Substitutions in an antibody Fv directed at a helix-turn-helix protein

The site considered here poses a mixed chemical problem: charged, amide and nonpolar side chains lie close together on helices and the loops beside them, and a binder must cover the nonpolar groups without burying polar ones unpaired. The target is a DNA-binding helix-turn-helix protein from Erysipelotrichales, and the binder is an antibody Fv. All structures and binding effects described here come from prediction rather than measurement.

Target sequence: MESNKSTRIRPIPYDKEDKELLKEMGKKINRLRVEKNLTQNELANMAGVHKNFICIIENGVQNPSLLSLYHIIRVLDTSLYEFFGGIYGK

Starting design: VH: QVHLVQSGAEVKKPGASVKVSCKASGYTFTNSDMHWVRQAPGQRLEWMGWIHPRYGVTRYSQKFQDRVTITRDTSASTAYMELSSLRSEDTAVYYCALSSGRGGSSGLQIWGQGTMVTVSS VL: DIVMTQSPDSLAVSLGERATINCKSSQNLFHKQIEKNSLAWYQQKPGQPPKLLFYWASTRASGVPDRFSGSGSGTDFTLTISSLQAEDVAVYYCHQSYSNQQTFGGGTKVEIK

Computed backbone of the complex, before any changes:
Amino acid sequence: MESNKSTRIRPIPYDKEDKELLKEMGKKINRLRVEKNLTQNELANMAGVHKNFICIIENGVQNPSLLSLYHIIRVLDTSLYEFFGGIYGK
Amino acid sequence: QVHLVQSGAEVKKPGASVKVSCKASGYTFTNSDMHWVRQAPGQRLEWMGWIHPRYGVTRYSQKFQDRVTITRDTSASTAYMELSSLRSEDTAVYYCALSSGRGGSSGLQIWGQGTMVTVSS
Amino acid sequence: DIVMTQSPDSLAVSLGERATINCKSSQNLFHKQIEKNSLAWYQQKPGQPPKLLFYWASTRASGVPDRFSGSGSGTDFTLTISSLQAEDVAVYYCHQSYSNQQTFGGGTKVEIK
Repeated sequence: MESNKSTRIRPIPYDKEDKELLKEMGKKINRLRVEKNLTQNELANMAGVHKNFICIIENGVQNPSLLSLYHIIRVLDTSLYEFFGGIYGK
Repeated sequence: QVHLVQSGAEVKKPGASVKVSCKASGYTFTNSDMHWVRQAPGQRLEWMGWIHPRYGVTRYSQKFQDRVTITRDTSASTAYMELSSLRSEDTAVYYCALSSGRGGSSGLQIWGQGTMVTVSS
Repeated sequence: DIVMTQSPDSLAVSLGERATINCKSSQNLFHKQIEKNSLAWYQQKPGQPPKLLFYWASTRASGVPDRFSGSGSGTDFTLTISSLQAEDVAVYYCHQSYSNQQTFGGGTKVEIK
């Protein structure tokens, strides 16, 4: 079955502000993980994500889904509100 | 208010195993890593490993990883440390302990009373 | 493993005088990401479990008297008791949680002179 490509919404290319947000999110995840004395593999295991995913997110390379981000920050004992309270796109 | 109560003293022969329990109360058991630390008479403290009770993820000291198993029962708010193939040098007091503050790098704030394990023939 | 070396092994200090305990790590304990050293101090009296005094080298744990202070960074750390009291007679341990393989110092026994 051919996907209905004429009705799909195309991903918006990442602009400078998007990339900056991903970098700041990655830095905060890295900081919180180090504070809890967790390896990337341990955090991935606890959050139910692939082991490479934490590395990629911490480096600001990939836009995580909302639920993936939520599972990660829950392991880090924070909420979406607290996590974004000090992060902001320019 | 937070308490860690460990099982009683044990006497074992070389080659046996011991399983020490650590019952937690006064906090949400699944929110903090549970560490195990031992101290042989007159010796320094030795870290053995930890478990995150909610997720069951463990980290072991390389020295003990072949002989130690750390588990938990979340419904009983209890952690366990099992050390197998006991030797006389395993004679020590075994402690469970909880991380303080928000992060696991923030020291061990709450300690159990200790469990003396004596290994002799 | 990160080797934690304490000095002195034992220390006798008159009541009311300053006691100084040093801890040296074989590797840098500073995490740039959190701007903290993963170094803790414990007090242990005979027959008792250790009691946390400081974490992150200089952050005071709950219920620790003001006469205690923790300082240092990187590889060199100091625990200071500014005015020794009788109840401060104990063995003091440093502890690193920087690496996956946590280790303790050999301890410093503090006695009244």

The prefixes H: and L: mark the binder's heavy and light chains, and unprefixed residues belong to the target. Numbering runs sequentially along each chain. Each round modifies the working design, the best so far, and is compared with it.

1. Lysine in place of H:Asn31 (CDR-H1) accompanies leucine in place of L:Tyr98 (CDR-L3). The original residues only graze Asp77 and Asn37, respectively. The pair is predicted to weaken binding and is dropped. The new side chains make the same marginal contacts, which leaves the decline unexplained.

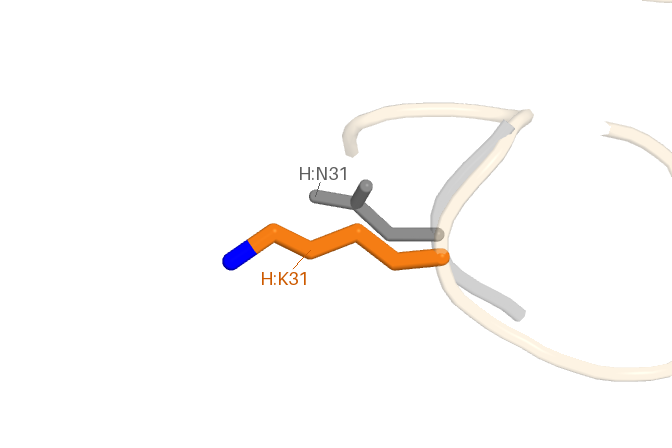
Lysine (orange) in place of H:Asn31 (gray), with no target residue, blue in other close-ups, near enough to be drawn. These views use one predicted model apiece and draw its polar contacts as dashes; the text goes by what most predictions agree on, which may be fewer bonds.

2. Lysine in place of H:Gly101 adds a side chain at a CDR-H3 position with no steady target contact. In the prediction this appears to boost binding, and it enters the working design. The lysine rests against Asp77 and its backbone hydrogen-bonds to Lys36, while the L:Ser99 backbone gains a hydrogen bond to Asn37. A positive side chain near an aspartate plausibly helps, although no salt bridge is seen.

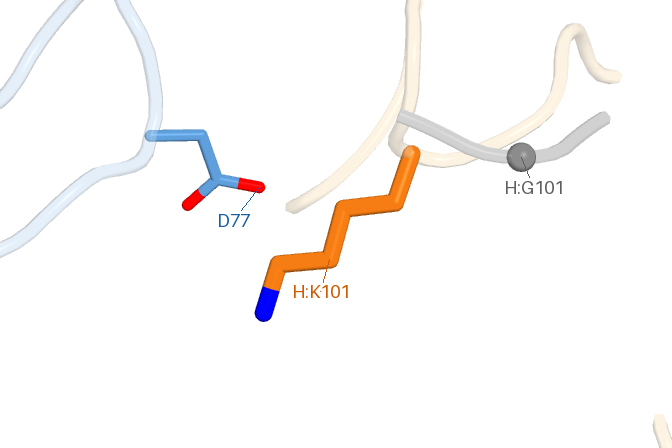
Lysine in place of H:Gly101 beside Asp77, with the earlier binder laid onto the new pose.

3. Threonine in place of H:Ser100 (CDR-H3) comes with glycine in place of L:Ser99 (CDR-L3). The former serine has no stable contact, and the latter bonds to Asn37 through its backbone. Predicted affinity rises, and both substitutions are kept. The threonine remains unengaged and the glycine preserves the Asn37 bond. H:Arg102 gains a salt bridge with Glu35, while H:Lys101 loses its bond to Lys36. The benefit may come from adjusted loop conformations, but cannot be assigned to either substitution.

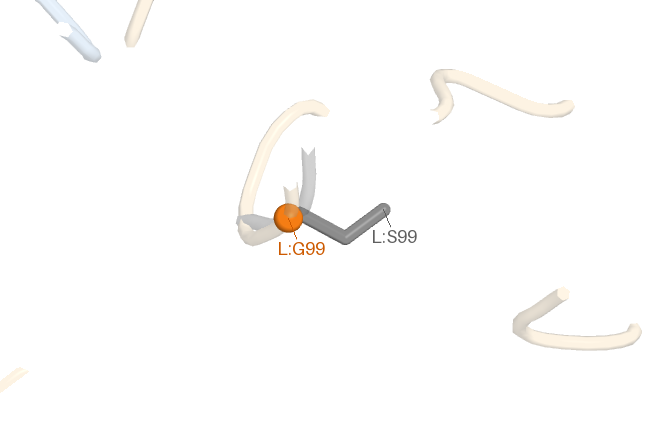
Glycine in place of L:Ser99, with no target residue near enough to be drawn.

4. Asparagine in place of H:Tyr55 changes a CDR-H2 residue that lies against Met46 and Val75. Taken alone, this substitution is expected to make binding far weaker, and it is rejected. Asparagine still touches Met46 and hydrogen-bonds to its backbone, but loses Val75. The new bond apparently cannot replace a broad ring spanning both nonpolar side chains.

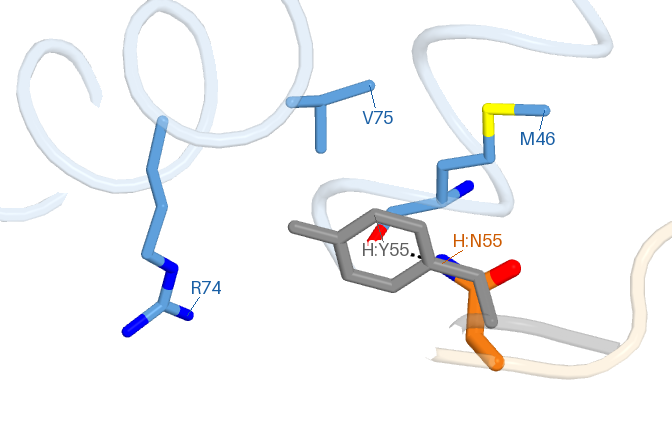
Asparagine in place of H:Tyr55, with Met46, Arg74 and Val75.

5. Histidine in place of H:Tyr55 is paired with alanine in place of H:Gly104 (CDR-H3). The tyrosine covers Met46 and Val75, and the glycine shares a backbone-to-backbone hydrogen bond with Lys36. Modelled binding is greatly impaired, so neither is kept. Histidine bonds to the Met46 backbone and loses Val75, as asparagine does, while alanine loses the Lys36 bond. H:Lys101 regains its own bond to Lys36, but the H:Arg102 salt bridge disappears. Either substitution could contribute.

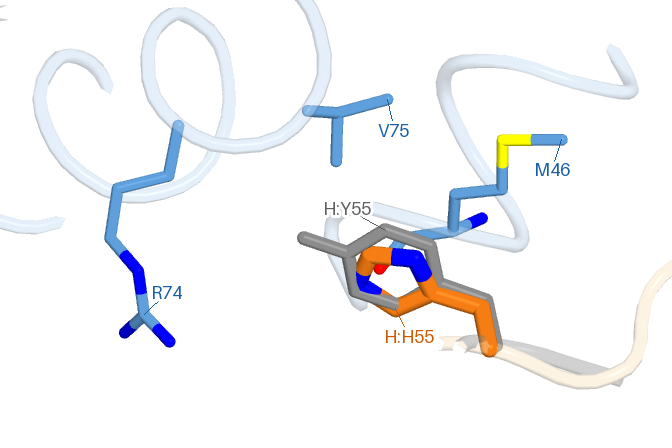
Histidine in place of H:Tyr55, with Met46, Arg74 and Val75.

6. Glutamine in place of H:Tyr55 and tyrosine in place of L:Trp56 (CDR-L2) replace the ring over Met46 and Val75 and the ring against Glu35. Relative to the working design, the computed association is much weaker, and both are discarded. Glutamine reaches only Met46, and the new tyrosine scarcely meets Glu35. H:Gly104 switches its backbone bond from Lys36 to Glu35, and H:Ser105 gains a bond to the Val34 backbone. Reduced aromatic packing is a likely cause.

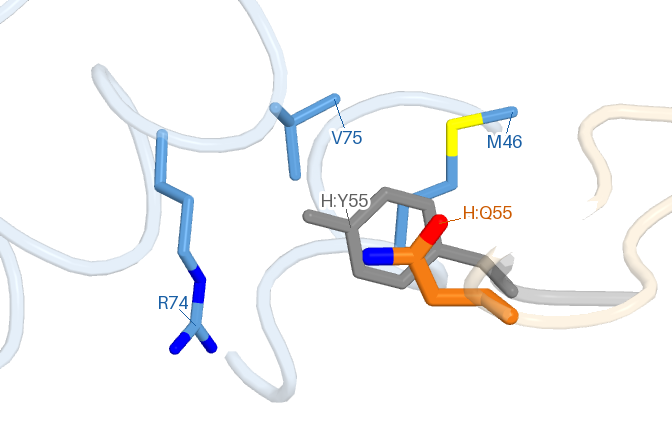
Glutamine in place of H:Tyr55, with Met46, Arg74 and Val75.

7. Aspartate in place of L:Gln33 (CDR-L1) joins lysine in place of L:Gly99. In the working design the glutamine touches Val34 and the glycine backbone bonds to Asn37. These substitutions are predicted to weaken binding and are dropped. Aspartate contacts Asn30 instead of Val34, lysine keeps the Asn37 bond, and H:Arg54 approaches the like-charged Arg74. The lost Val34 contact or the loss of glycine's flexibility could be responsible.

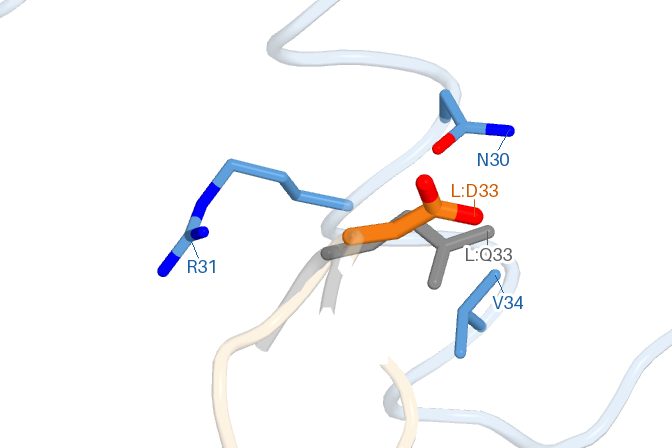
Aspartate in place of L:Gln33, with Asn30, Arg31 and Val34.

8. Glutamate in place of L:Gln33 puts a charge on a side chain that touches Val34. The substitution appears about neutral for predicted binding, and the working design stands. Glutamate, as long as glutamine, retains Val34, suggesting that this position tolerates an acid. H:Arg54 again approaches Arg74, so that proximity alone is unlikely to explain round 7.

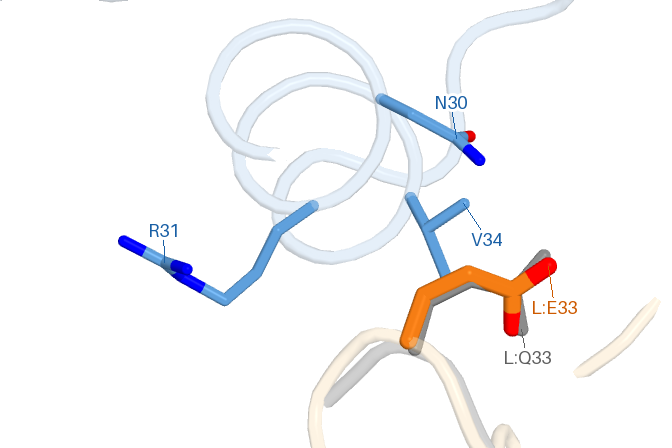
Glutamate in place of L:Gln33, with Asn30, Arg31 and Val34.

9. Valine in place of H:Tyr55 and phenylalanine in place of H:Arg59 both alter CDR-H2. The tyrosine spans Met46 and Val75, while the arginine forms a salt bridge with Glu42 and bonds to the Asn37 backbone. Predicted affinity falls sharply, and the pair is rejected. Valine only brushes the tyrosine's partners, and phenylalanine trades the polar bonds for packing against Leu38, Glu42 and Met46. H:Trp50 loses Glu42 and Met46, and H:Gly104 loses its Lys36 bond. H:Asp33 forms a salt bridge with Lys36 but nears Asp77, and H:His52 bonds to the Val75 backbone. These new pairings apparently fail to offset the disruption.

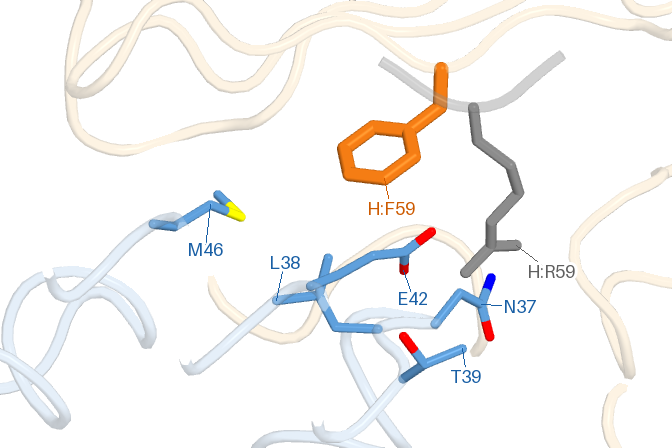
Phenylalanine in place of H:Arg59, with Asn37, Leu38, Glu42 and Met46.

10. Glutamine in place of L:Ile34 (CDR-L1) accompanies lysine in place of L:Trp56. The isoleucine sits against Arg31, Val34 and Glu35, and the tryptophan against Glu35. The variant is expected to bind far less tightly than the working design and is set aside. Its placement on the target is too uncertain for contacts to be read, though exchanging two hydrophobic side chains for flexible polar ones plausibly costs packing.

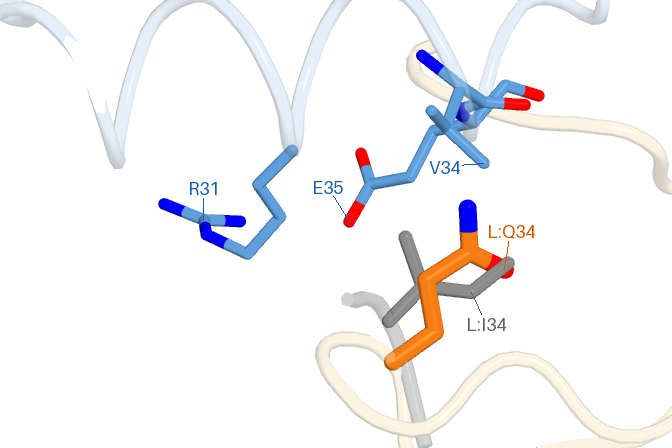
Glutamine in place of L:Ile34, with Arg31, Val34 and Glu35.

11. Tyrosine in place of H:Arg102 and arginine in place of H:Ser105 both alter CDR-H3. The original arginine forms a salt bridge with Glu35, and the serine touches that residue and bonds to its backbone through both main chain and side chain. Modelled binding is severely impaired, and neither is retained. Tyrosine merely grazes Glu35 and Lys36. The new arginine lies along Val34, Glu35 and Asn37, bonding to Asn37 and the Val34 backbone, while L:Trp56 loses Glu35. The loosened hold on Glu35 probably outweighs these additions.

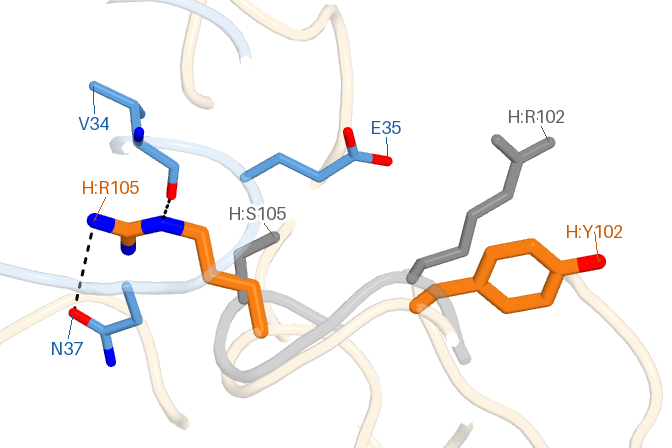
Arginine in place of H:Ser105 and tyrosine in place of H:Arg102, with Val34, Glu35 and Asn37.

12. Serine in place of H:Arg54 (CDR-H2) comes with phenylalanine in place of L:His31 (CDR-L1). The arginine has no persistent contact, and the histidine rests on Val34. Relative to the working design, the computed association is much weaker, and both are dropped. No reliable arrangement of the complex emerges, so contacts cannot explain the result.

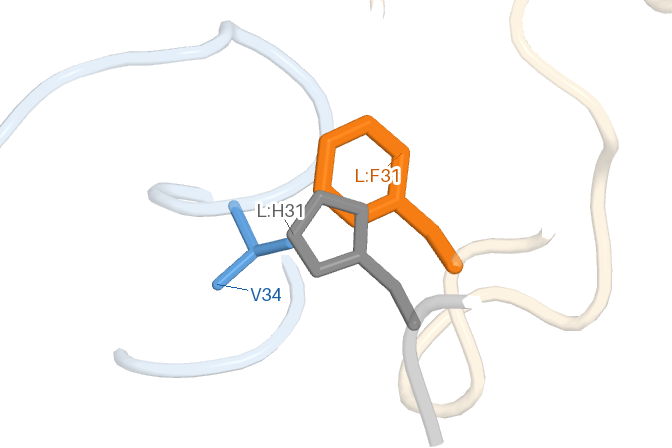
Phenylalanine in place of L:His31, with Val34.

13. Glutamine in place of H:Ser105 is combined with phenylalanine in place of L:Ile34. The serine bonds to the Glu35 backbone, and the isoleucine touches Arg31, Val34 and Glu35. The combination is predicted to weaken binding and is not kept. Phenylalanine retains the isoleucine's partners, but glutamine bonds to the Val34 backbone instead of that of Glu35. H:Gly104 loses its Lys36 bond and L:Trp56 loses Glu35, although H:Arg59 gains a bond to Asn37 and L:Gln33 meets Arg31. Together with round 11, this suggests that a long side chain at H:105 unsettles its neighbors.

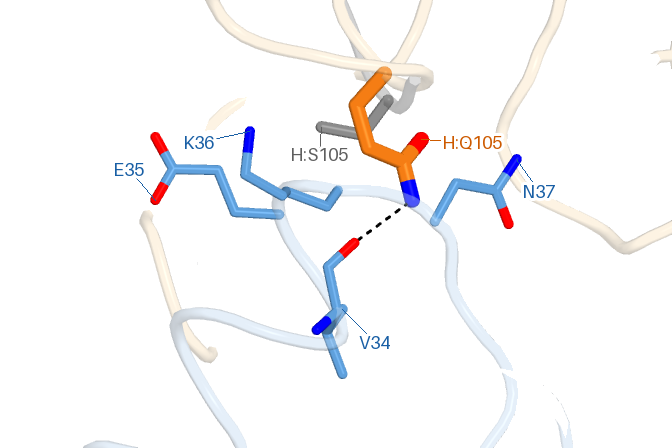
Glutamine in place of H:Ser105, with Val34, Glu35, Lys36 and Asn37.

14. Tyrosine in place of H:Trp50 (CDR-H2) joins lysine in place of H:Arg54. The tryptophan covers Leu38, Glu42 and Met46, whereas the arginine has no steady partner. In the prediction the pair appears to compromise binding severely, and it is rejected. Tyrosine only skims Asn37, Leu38 and Glu42, and lysine lies near Arg74. Lost packing is a plausible cause, perhaps compounded by charge repulsion.

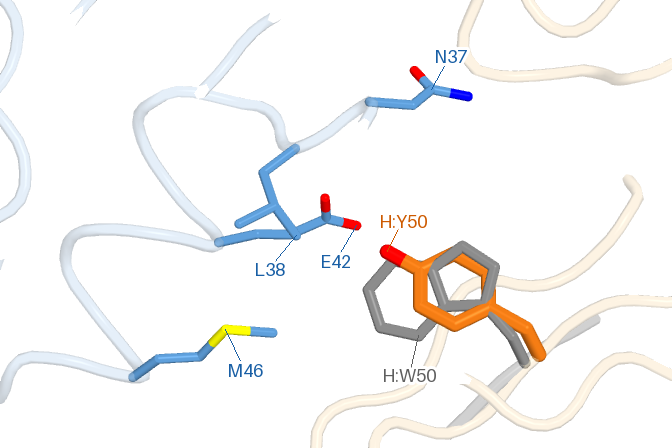
Tyrosine in place of H:Trp50, with Asn37, Leu38, Glu42 and Met46.

15. Glutamine in place of H:Arg59 accompanies valine in place of H:Gly104. The arginine engages Glu42 and the Asn37 backbone, and the glycine bonds to the Lys36 backbone. Predicted affinity drops steeply, and both are discarded. The modelled complex is too uncertain to assign contacts. Removing the charge that pairs with Glu42, or crowding a close backbone approach, could each contribute.

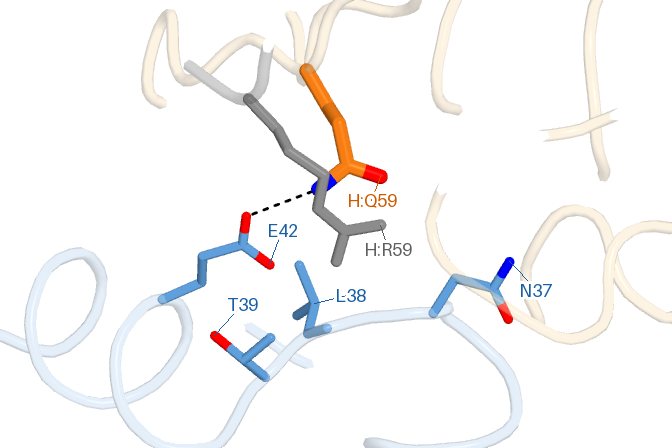
Glutamine in place of H:Arg59, with Asn37, Leu38, Thr39 and Glu42.

16. Isoleucine in place of H:Asp33 (CDR-H1) is paired with glutamate in place of L:Gln33. The aspartate lightly touches Lys36, and the glutamine rests on Val34. The variant is expected to bind more tightly than the working design, and both substitutions are kept. Isoleucine grazes Leu38, and glutamate retains Val34. Because the glutamate alone is about neutral in round 8, the gain points to the isoleucine, at least in this pairing. Its sparse contact explains little, but removing an acid near nonpolar Leu38 may lower the cost of displacing water.

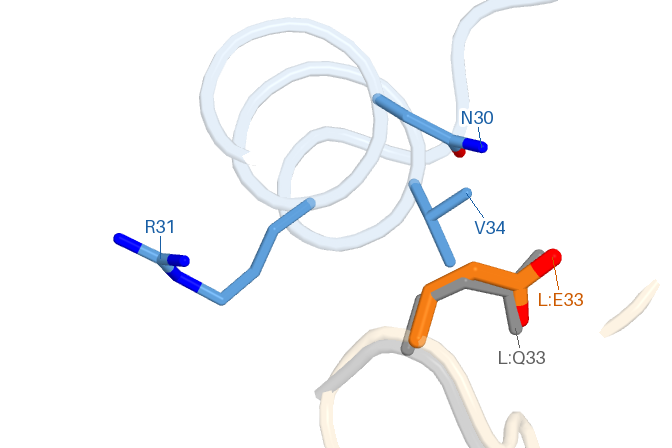
Glutamate in place of L:Gln33, with Asn30, Arg31 and Val34.

The best design overall comes from round 16 and carries H:Ile33, H:Thr100, H:Lys101, L:Glu33 and L:Gly99. It is predicted to bind far better than the starting design, and its interface is modelled with confidence.

Final design: VH: QVHLVQSGAEVKKPGASVKVSCKASGYTFTNSIMHWVRQAPGQRLEWMGWIHPRYGVTRYSQKFQDRVTITRDTSASTAYMELSSLRSEDTAVYYCALSTKRGGSSGLQIWGQGTMVTVSS VL: DIVMTQSPDSLAVSLGERATINCKSSQNLFHKEIEKNSLAWYQQKPGQPPKLLFYWASTRASGVPDRFSGSGSGTDFTLTISSLQAEDVAVYYCHQSYGNQQTFGGGTKVEIK

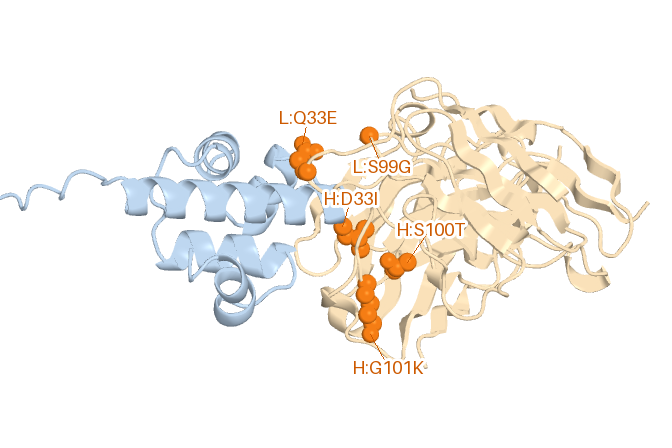
The whole final complex, with the target pale blue, the binder pale orange and the side chains that differ from the start as orange spheres.

The predictions favor broad aromatic side chains over the target's nonpolar patch: H:Trp50 across Leu38, Glu42 and Met46, and H:Tyr55 across Met46 and Val75, with H:His52 and H:Val57 also on Met46. Only the tyrosine's importance is tested in isolation. H:Arg59 supplies the positive charge for Glu42, while L:His31, L:Ile34 and L:Trp56 provide rings and nonpolar bulk around Val34 and Glu35. Small residues are favored at H:104 and H:105, which bond to the backbones of Lys36 and Glu35, and the L:Ser97 and L:Gly99 backbones hold Asn37.

The predicted gains arise around this core, from lysine at H:101, isoleucine at H:33, and H:Thr100 together with L:Gly99, although neither H:Lys101 nor H:Arg102 keeps a steady contact in the final model. Position L:33 accepts glutamine or glutamate. The predictions disfavor variants that shrink the central aromatic residues, remove the partner of Glu42 or enlarge the small CDR-H3 residues at H:104 and H:105, even when new hydrogen bonds form in exchange.